Target, the anti-anti-sigma factor of a Magnetococcales bacterium: MIKLNEQGNGSYEIVLSKSFDFENLNDFKTYLQKVTEDKAKQLSINFGQVEYIDSSALGMLMLAKHETDMSHCELRLCNVKNGHAKDVLHLVKFNQLFTIQES

Starting nanobody binder, numbered sequentially along its chain: QVQLVESGGGLVQPGGSLRLSCAASGFTFSSALMNWYRQVPGQGLEWVTTILSSGFINYADSVKGRFTVSRDNPKSTVSLQMNSLKPEDTGVYYCMAILFSRPETRHWGQGTQVTVSS

All structures and binding effects described here are predicted by computation, and none has been measured.

## Step 1

In the binder's CDR3, Ile98 rests on target Leu91. Phe100 lies against target Asp54, Ser55 and Val88, its backbone hydrogen-bonded to target Tyr52. Arg102 meets that tyrosine too, hydrogen-bonds to target Ser19 and forms a salt bridge with target Asp21. What do I98Y, F100K and R102L do together?

Prediction: Computed binding goes down sharply, and no reliable pose emerges. Trading a ring for a charge while removing a salt bridge may be too disruptive. The starting design remains the incumbent, the best so far and the base for the next step.

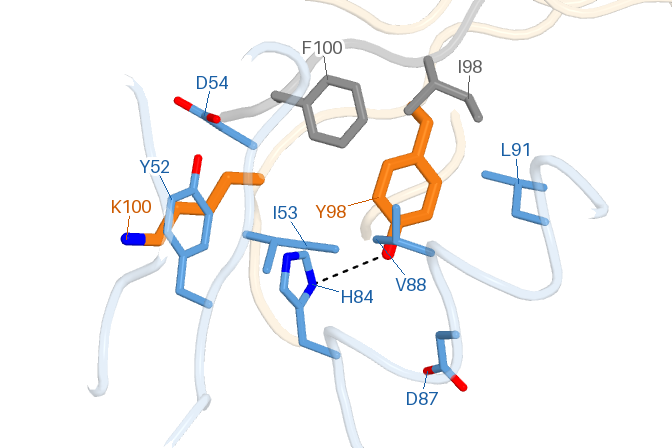
F100K and I98Y near target Tyr52, Val88 and Leu91, with old side chains gray, new ones orange and target residues blue. In every panel, a dashed line is a polar contact in that particular model; the text counts only contacts that most of the models share.

## Step 2

Binder Ser31 (CDR1) grazes target Ser55, while binder Leu52 (CDR2) and Met96 (CDR3) touch target Leu58 and Leu91, respectively. How does the combination S31D, L52F and M96K fare?

Prediction: It brings a large predicted loss, with no dependable placement, and is discarded. A charge beside target Leu91 or crowding at target Leu58 could be responsible.

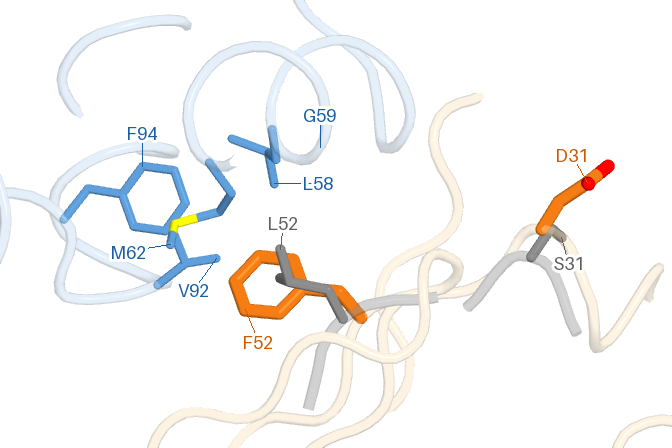
L52F and S31D with target Leu58, Gly59 and Met62.

## Step 3

Asn58 in the binder's CDR2 sits against target Leu97. What follows from N58I?

Prediction: The mutation is predicted to be severely damaging and is dropped. Isoleucine seems a natural partner for leucine, but the binder cannot be placed with confidence, so no contacts explain the result.

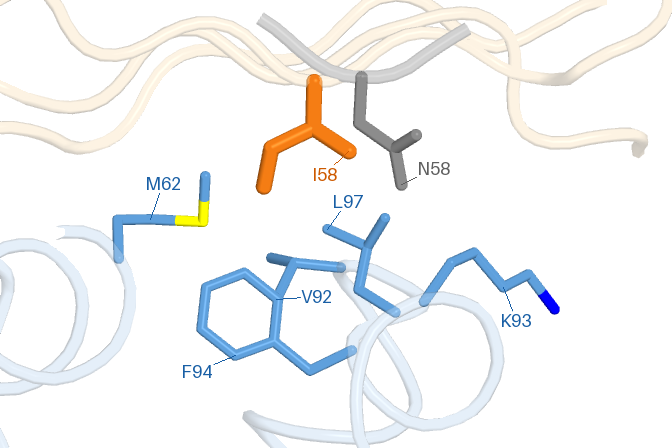
N58I beside target Phe94 and Leu97.

## Step 4

N58T gives the same binder position, next to target Leu97, a small side chain with a hydroxyl. How does it compare with asparagine?

Prediction: Computed binding goes down, and asparagine stays. Thr58 still touches target Leu97, and binder Ser53 gains a hydrogen bond to target Ser55, so the contacts do not account for the decline. Threonine and isoleucine both branch close to the backbone, which may fit poorly here.

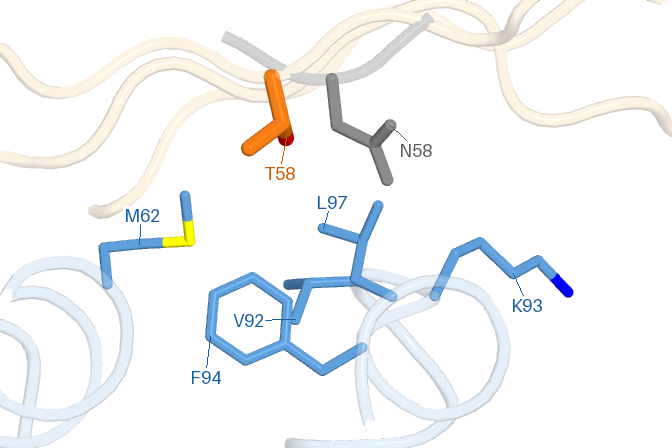
N58T with target Val92, Phe94 and Leu97.

## Step 5

Leu33 in the binder's CDR1 leans on target Val92, binder Asn58 on target Leu97, and binder Ile98 on target Leu91. What is the effect of L33K, N58T and I98Y?

Prediction: The set is rejected with a large predicted loss and no credible pose. N58T is already unfavorable alone, and a lysine facing nonpolar valine plausibly adds to the cost.

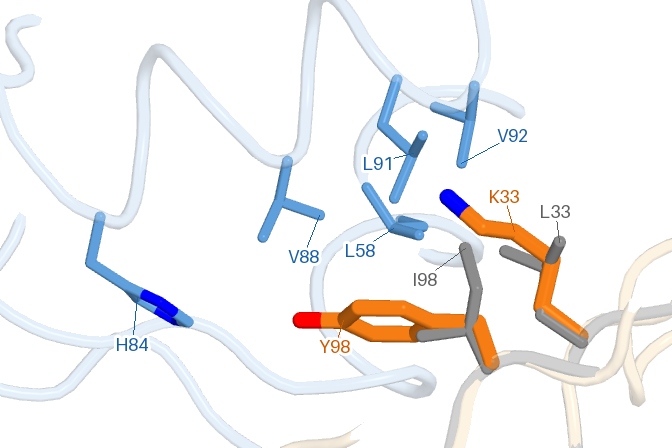
L33K and I98Y near target Leu91 and Val92, overlaid on the incumbent's pose.

## Step 6

Within the binder's CDR3, Phe100 covers target Asp54, Ser55 and Val88, Glu104 hydrogen-bonds to target His84, and Arg106 lies along target Leu91. Where do F100V, E104Q and R106L lead?

Prediction: Computed binding goes down steeply, leaving the pose uncertain and the incumbent in place. Valine may be too short to fill the ring's space, though the other mutations could matter as much.

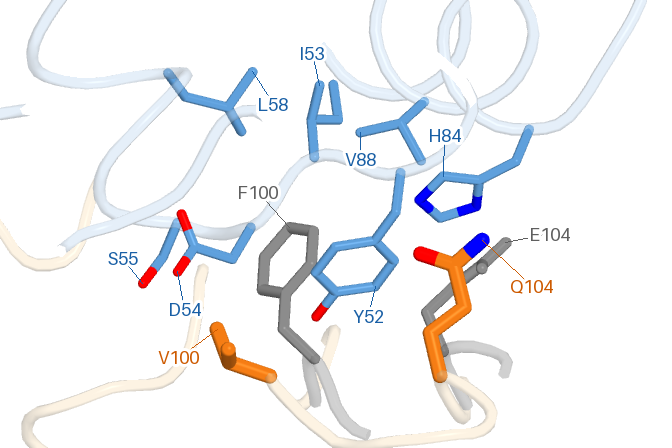
F100V and E104Q near target Asp54, His84 and Val88, overlaid on the incumbent's pose.

## Step 7

Binder Asn58 contacts target Leu97, and binder Met96 and Arg106 both contact target Leu91. What happens with N58V, M96W and R106V?

Prediction: The trio is predicted to be highly damaging and is set aside, with no trustworthy complex to inspect. Valine repeats the branching tried at binder position 58, and tryptophan may overcrowd target Leu91.

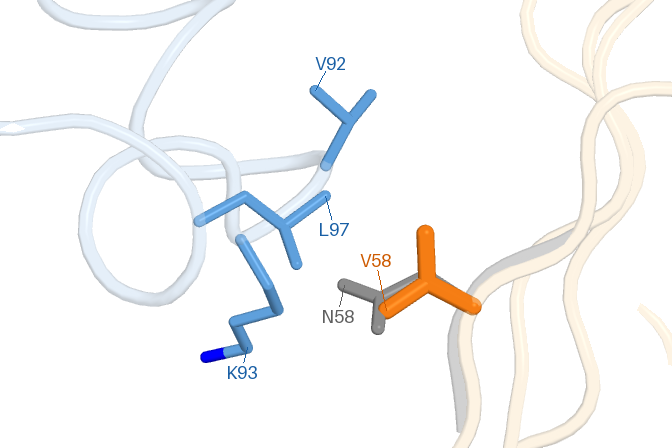
N58V near target Val92, Lys93 and Leu97, overlaid on the incumbent's pose.

## Step 8

In the binder's CDR2, Leu52 meets target Leu58 and Ser53 brushes target Ser55, while Glu104 in CDR3 bonds to target His84. How do L52T, S53T and E104Q affect the design?

Prediction: A large predicted loss rules them out, and the binder finds no convincing position. Shortening binder Leu52 could give up useful nonpolar contact, but that mutation is not tested alone.

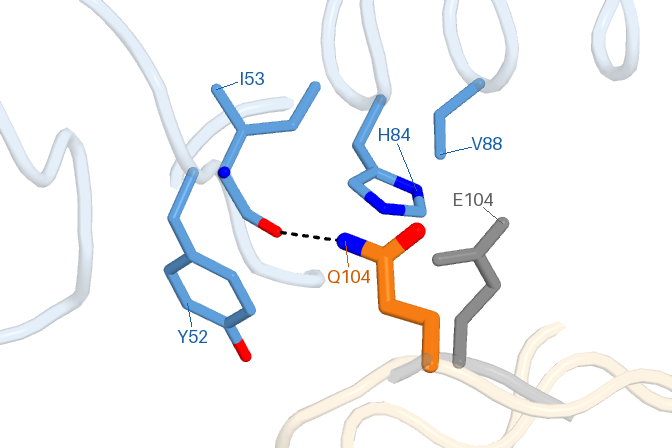
E104Q with target His84 and Val88.

## Step 9

Phe56 in the binder's CDR2 rests against target Met62, and binder Met96 and Ile98 share target Leu91. What comes of F56M, M96G and I98E?

Prediction: Computed binding goes down heavily, no pose is reliable, and nothing is kept. Glycine removes a side chain and glutamate adds a charge, which probably leaves target Leu91 poorly covered.

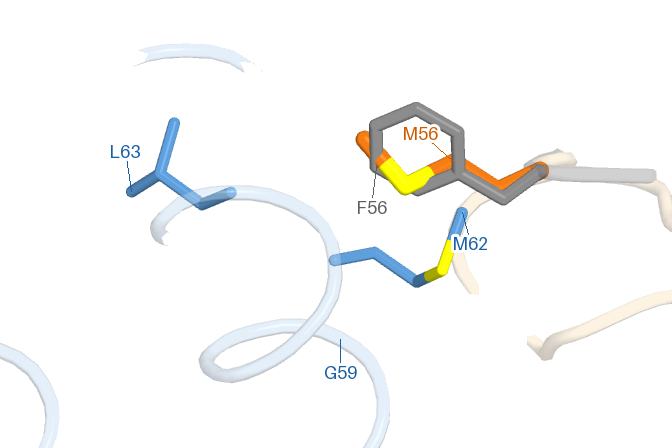
F56M beside target Gly59, Met62 and Leu63.

## Step 10

Binder Glu104 hydrogen-bonds to target His84. What does E104F, replacing the acid with an aromatic ring, do?

Prediction: The mutation is predicted to be advantageous, and the variant becomes the incumbent. Phe104 nestles against target His84, Asp87, Val88 and Leu91. Elsewhere, binder Ser53 gains a hydrogen bond to target Ser55, and binder Arg102 loses its salt bridge with target Asp21. Covering this partly nonpolar helix face appears to be worth more than the polar contacts given up.

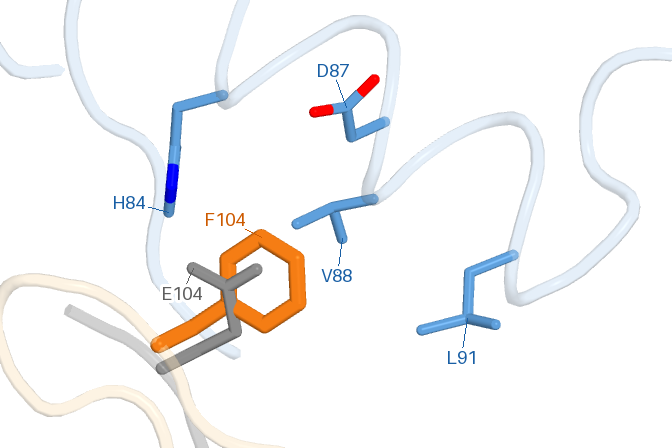
E104F with target His84, Asp87, Val88 and Leu91.

## Step 11

Binder Ser53 now hydrogen-bonds to target Ser55, its CDR2 neighbor Ser54 skims target Gly59, and binder Phe100 covers target Asp54, Ser55 and Val88. What results from S53L, S54D and F100Y?

Prediction: The result is a large predicted loss without a dependable pose, so the E104F design stands. Leucine's side chain cannot supply the hydrogen bond, and the added acid or hydroxyl may also fit badly.

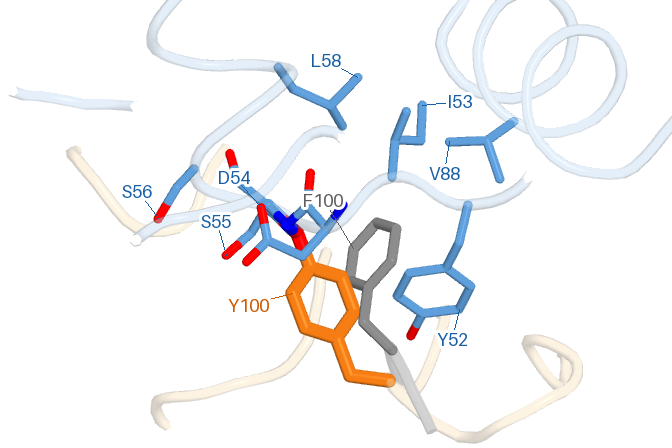
F100Y among target Tyr52, Asp54, Ser55 and Val88.

## Step 12

Binder Phe56 touches target Gly59 and Met62, binder Phe100 sits over target Val88 and the Asp54 region, and binder Arg102 engages target Ser19 and Tyr52. How does the incumbent respond to F56M, F100K and R102V?

Prediction: Together they are predicted to be very damaging and are dropped, with the binder's placement unresolved. As in step 1, binder position 100 takes a charge and Arg102 disappears, so these likely causes cannot be separated.

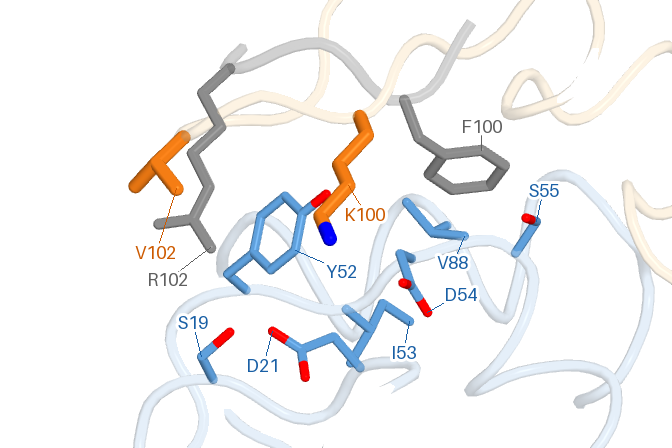
F100K and R102V near target Ser19, Tyr52 and Val88.

## Step 13

Binder Asn58 still rests on target Leu97. What does the aromatic mutation N58F bring?

Prediction: Computed binding goes down, and the mutation is not kept. Phe58 reaches target Met62 and Phe94 as well as Leu97, but binder Thr50 loses contact with target Val92, and binder Arg102 loses its hydrogen bond to target Ser19. The ring may gain its contacts by nudging the whole binder out of position.

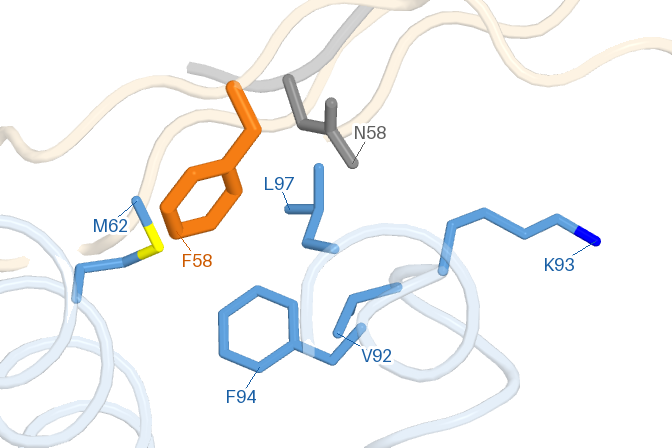
N58F with target Met62, Phe94 and Leu97.

## Step 14

Binder Leu52 contacts target Leu58, binder Phe100 lies on target Asp54, Ser55 and Val88, and binder Arg102 meets target Ser19 and Tyr52. What is the outcome of L52K, F100E and R102N?

Prediction: A large predicted loss leaves no credible pose, and the incumbent holds. Both new charges replace nonpolar contacts, and the glutamate may also be repelled by target Asp54.

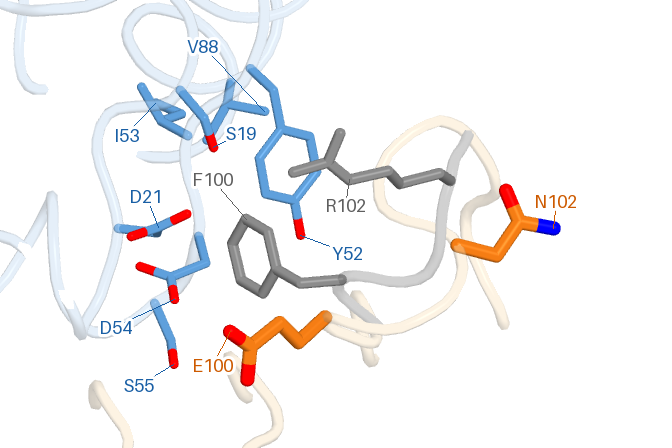
F100E and R102N near target Ser19, Tyr52 and Asp54, overlaid on the incumbent's pose.

## Step 15

Binder Phe100 touches target Asp54, Ser55 and Val88, with a backbone hydrogen bond to target Tyr52. What does F100M do alone?

Prediction: It is predicted to be tolerated, with essentially no change, so phenylalanine stays. Met100 loses touch with target Ser55 but keeps the other contacts, suggesting that a flexible nonpolar chain can stand in for the ring.

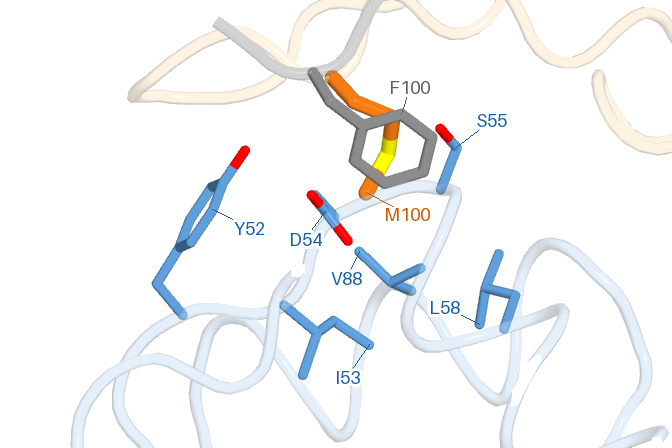
F100M with target Tyr52, Asp54, Ser55 and Val88.

## Step 16

F100L puts a branched side chain in place of the binder's ring against target Asp54, Ser55 and Val88. How does it compare?

Prediction: Computed binding stays about level, and the incumbent is unchanged. Leu100 preserves those contacts but lacks the backbone hydrogen bond to target Tyr52. Nonpolar bulk seems to matter more here than aromaticity or that bond.

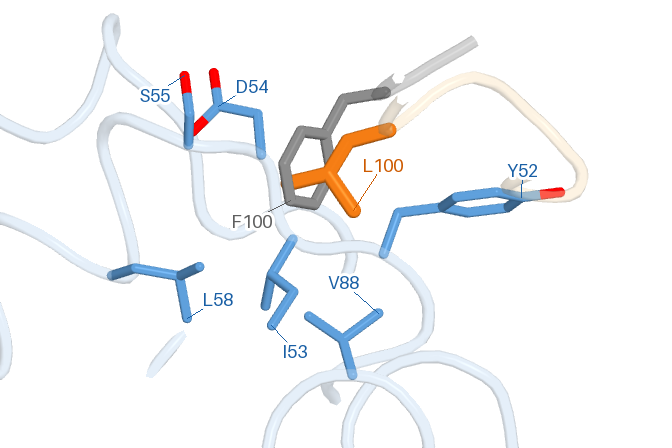
F100L among target Tyr52, Asp54, Ser55 and Val88.

## Step 17

Binder Ser31 lightly touches target Ser55, binder Asn58 meets target Leu97, and binder Arg106 meets target Leu91. What do S31G, N58R and R106Q do?

Prediction: They give a predicted loss and are not adopted. Gly31 and Gln106 keep the same partners, while Arg58 extends to target Met62 and Phe94 alongside Leu97. The echo of N58F suggests that extra reach here does not help, although the cause is not isolated.

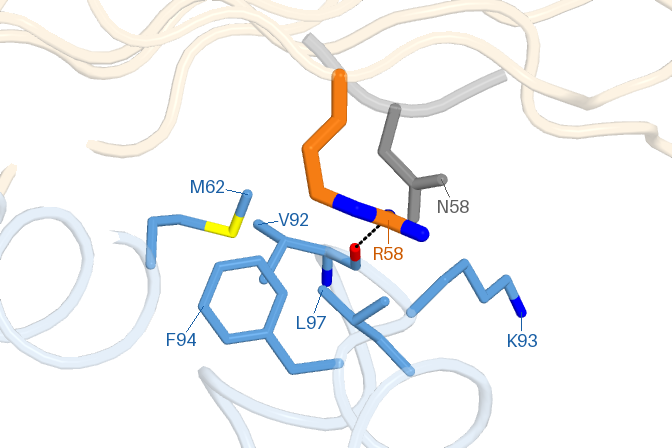
N58R beside target Met62, Phe94 and Leu97.

## Step 18

Binder Leu33 leans on target Val92, binder Ser53 hydrogen-bonds to target Ser55, and binder Phe56 touches target Gly59 and Met62. Where do L33V, S53N and F56Y lead?

Prediction: Computed binding goes up sharply, and all are carried into a new incumbent. Val33 only grazes target Ser55, Leu58 and Val92, Asn53 keeps the hydrogen bond, and Tyr56 stays on target Met62. These conservative changes may let the surfaces settle together better, but the contacts offer no clear explanation, and no single mutation can take the credit.

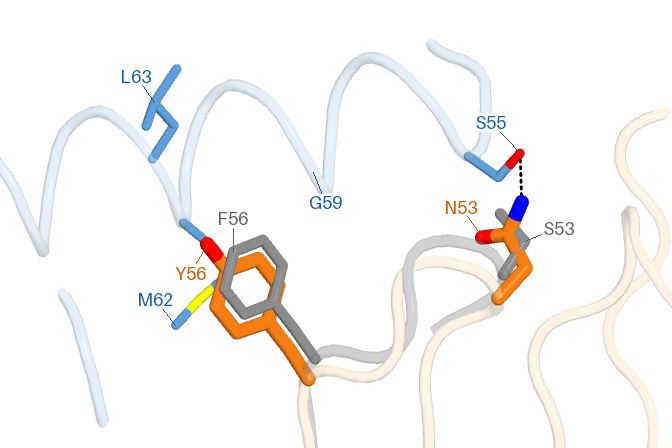
F56Y and S53N with target Ser55, Gly59 and Met62.

## What the predictions favor

The best design carries L33V, S53N, F56Y and E104F. It shows a large predicted gain over the start, with moderate confidence in the modelled interface.

Final sequence: QVQLVESGGGLVQPGGSLRLSCAASGFTFSSAVMNWYRQVPGQGLEWVTTILNSGYINYADSVKGRFTVSRDNPKSTVSLQMNSLKPEDTGVYYCMAILFSRPFTRHWGQGTQVTVSS

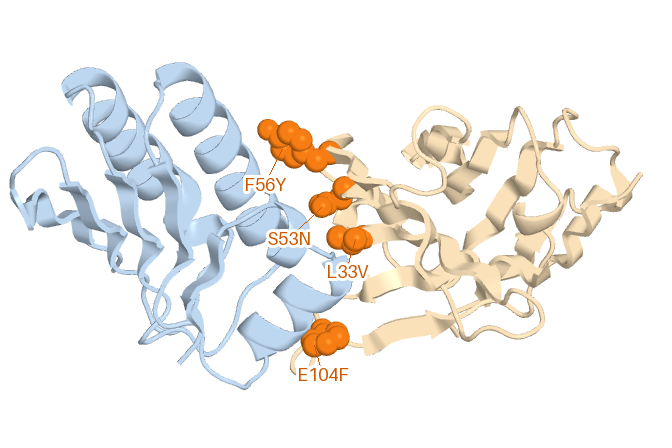
The whole final complex, with the target pale blue, the binder pale orange and side chains that differ from the start as orange spheres.

The predictions favor nonpolar coverage of the target's helices. The clearest case is binder Phe104, whose ring spans target His84, Asp87, Val88 and Leu91. Binder Met96, Ile98 and Arg106 also surround that leucine. Binder position 100, over target Asp54, Ser55 and Val88, suits a sizeable nonpolar side chain, with phenylalanine, methionine and leucine about equal.

The best design also sets binder Leu52 against target Leu58, Tyr56 against target Met62, Thr50 against target Val92 and framework Trp47 against target Lys93, with a small valine at binder position 33. Its hydrogen bonds run from binder Asn53 to target Ser55 and from binder Arg102 to target Ser19, while the salt bridge to target Asp21 appears dispensable.

Beside target Leu97, the predictions favor keeping binder Asn58 over branched or bulkier replacements, even those that touch more of the target. They also argue against new charges at binder positions 33, 52, 96, 98 and 100, though that evidence comes only from combined mutations.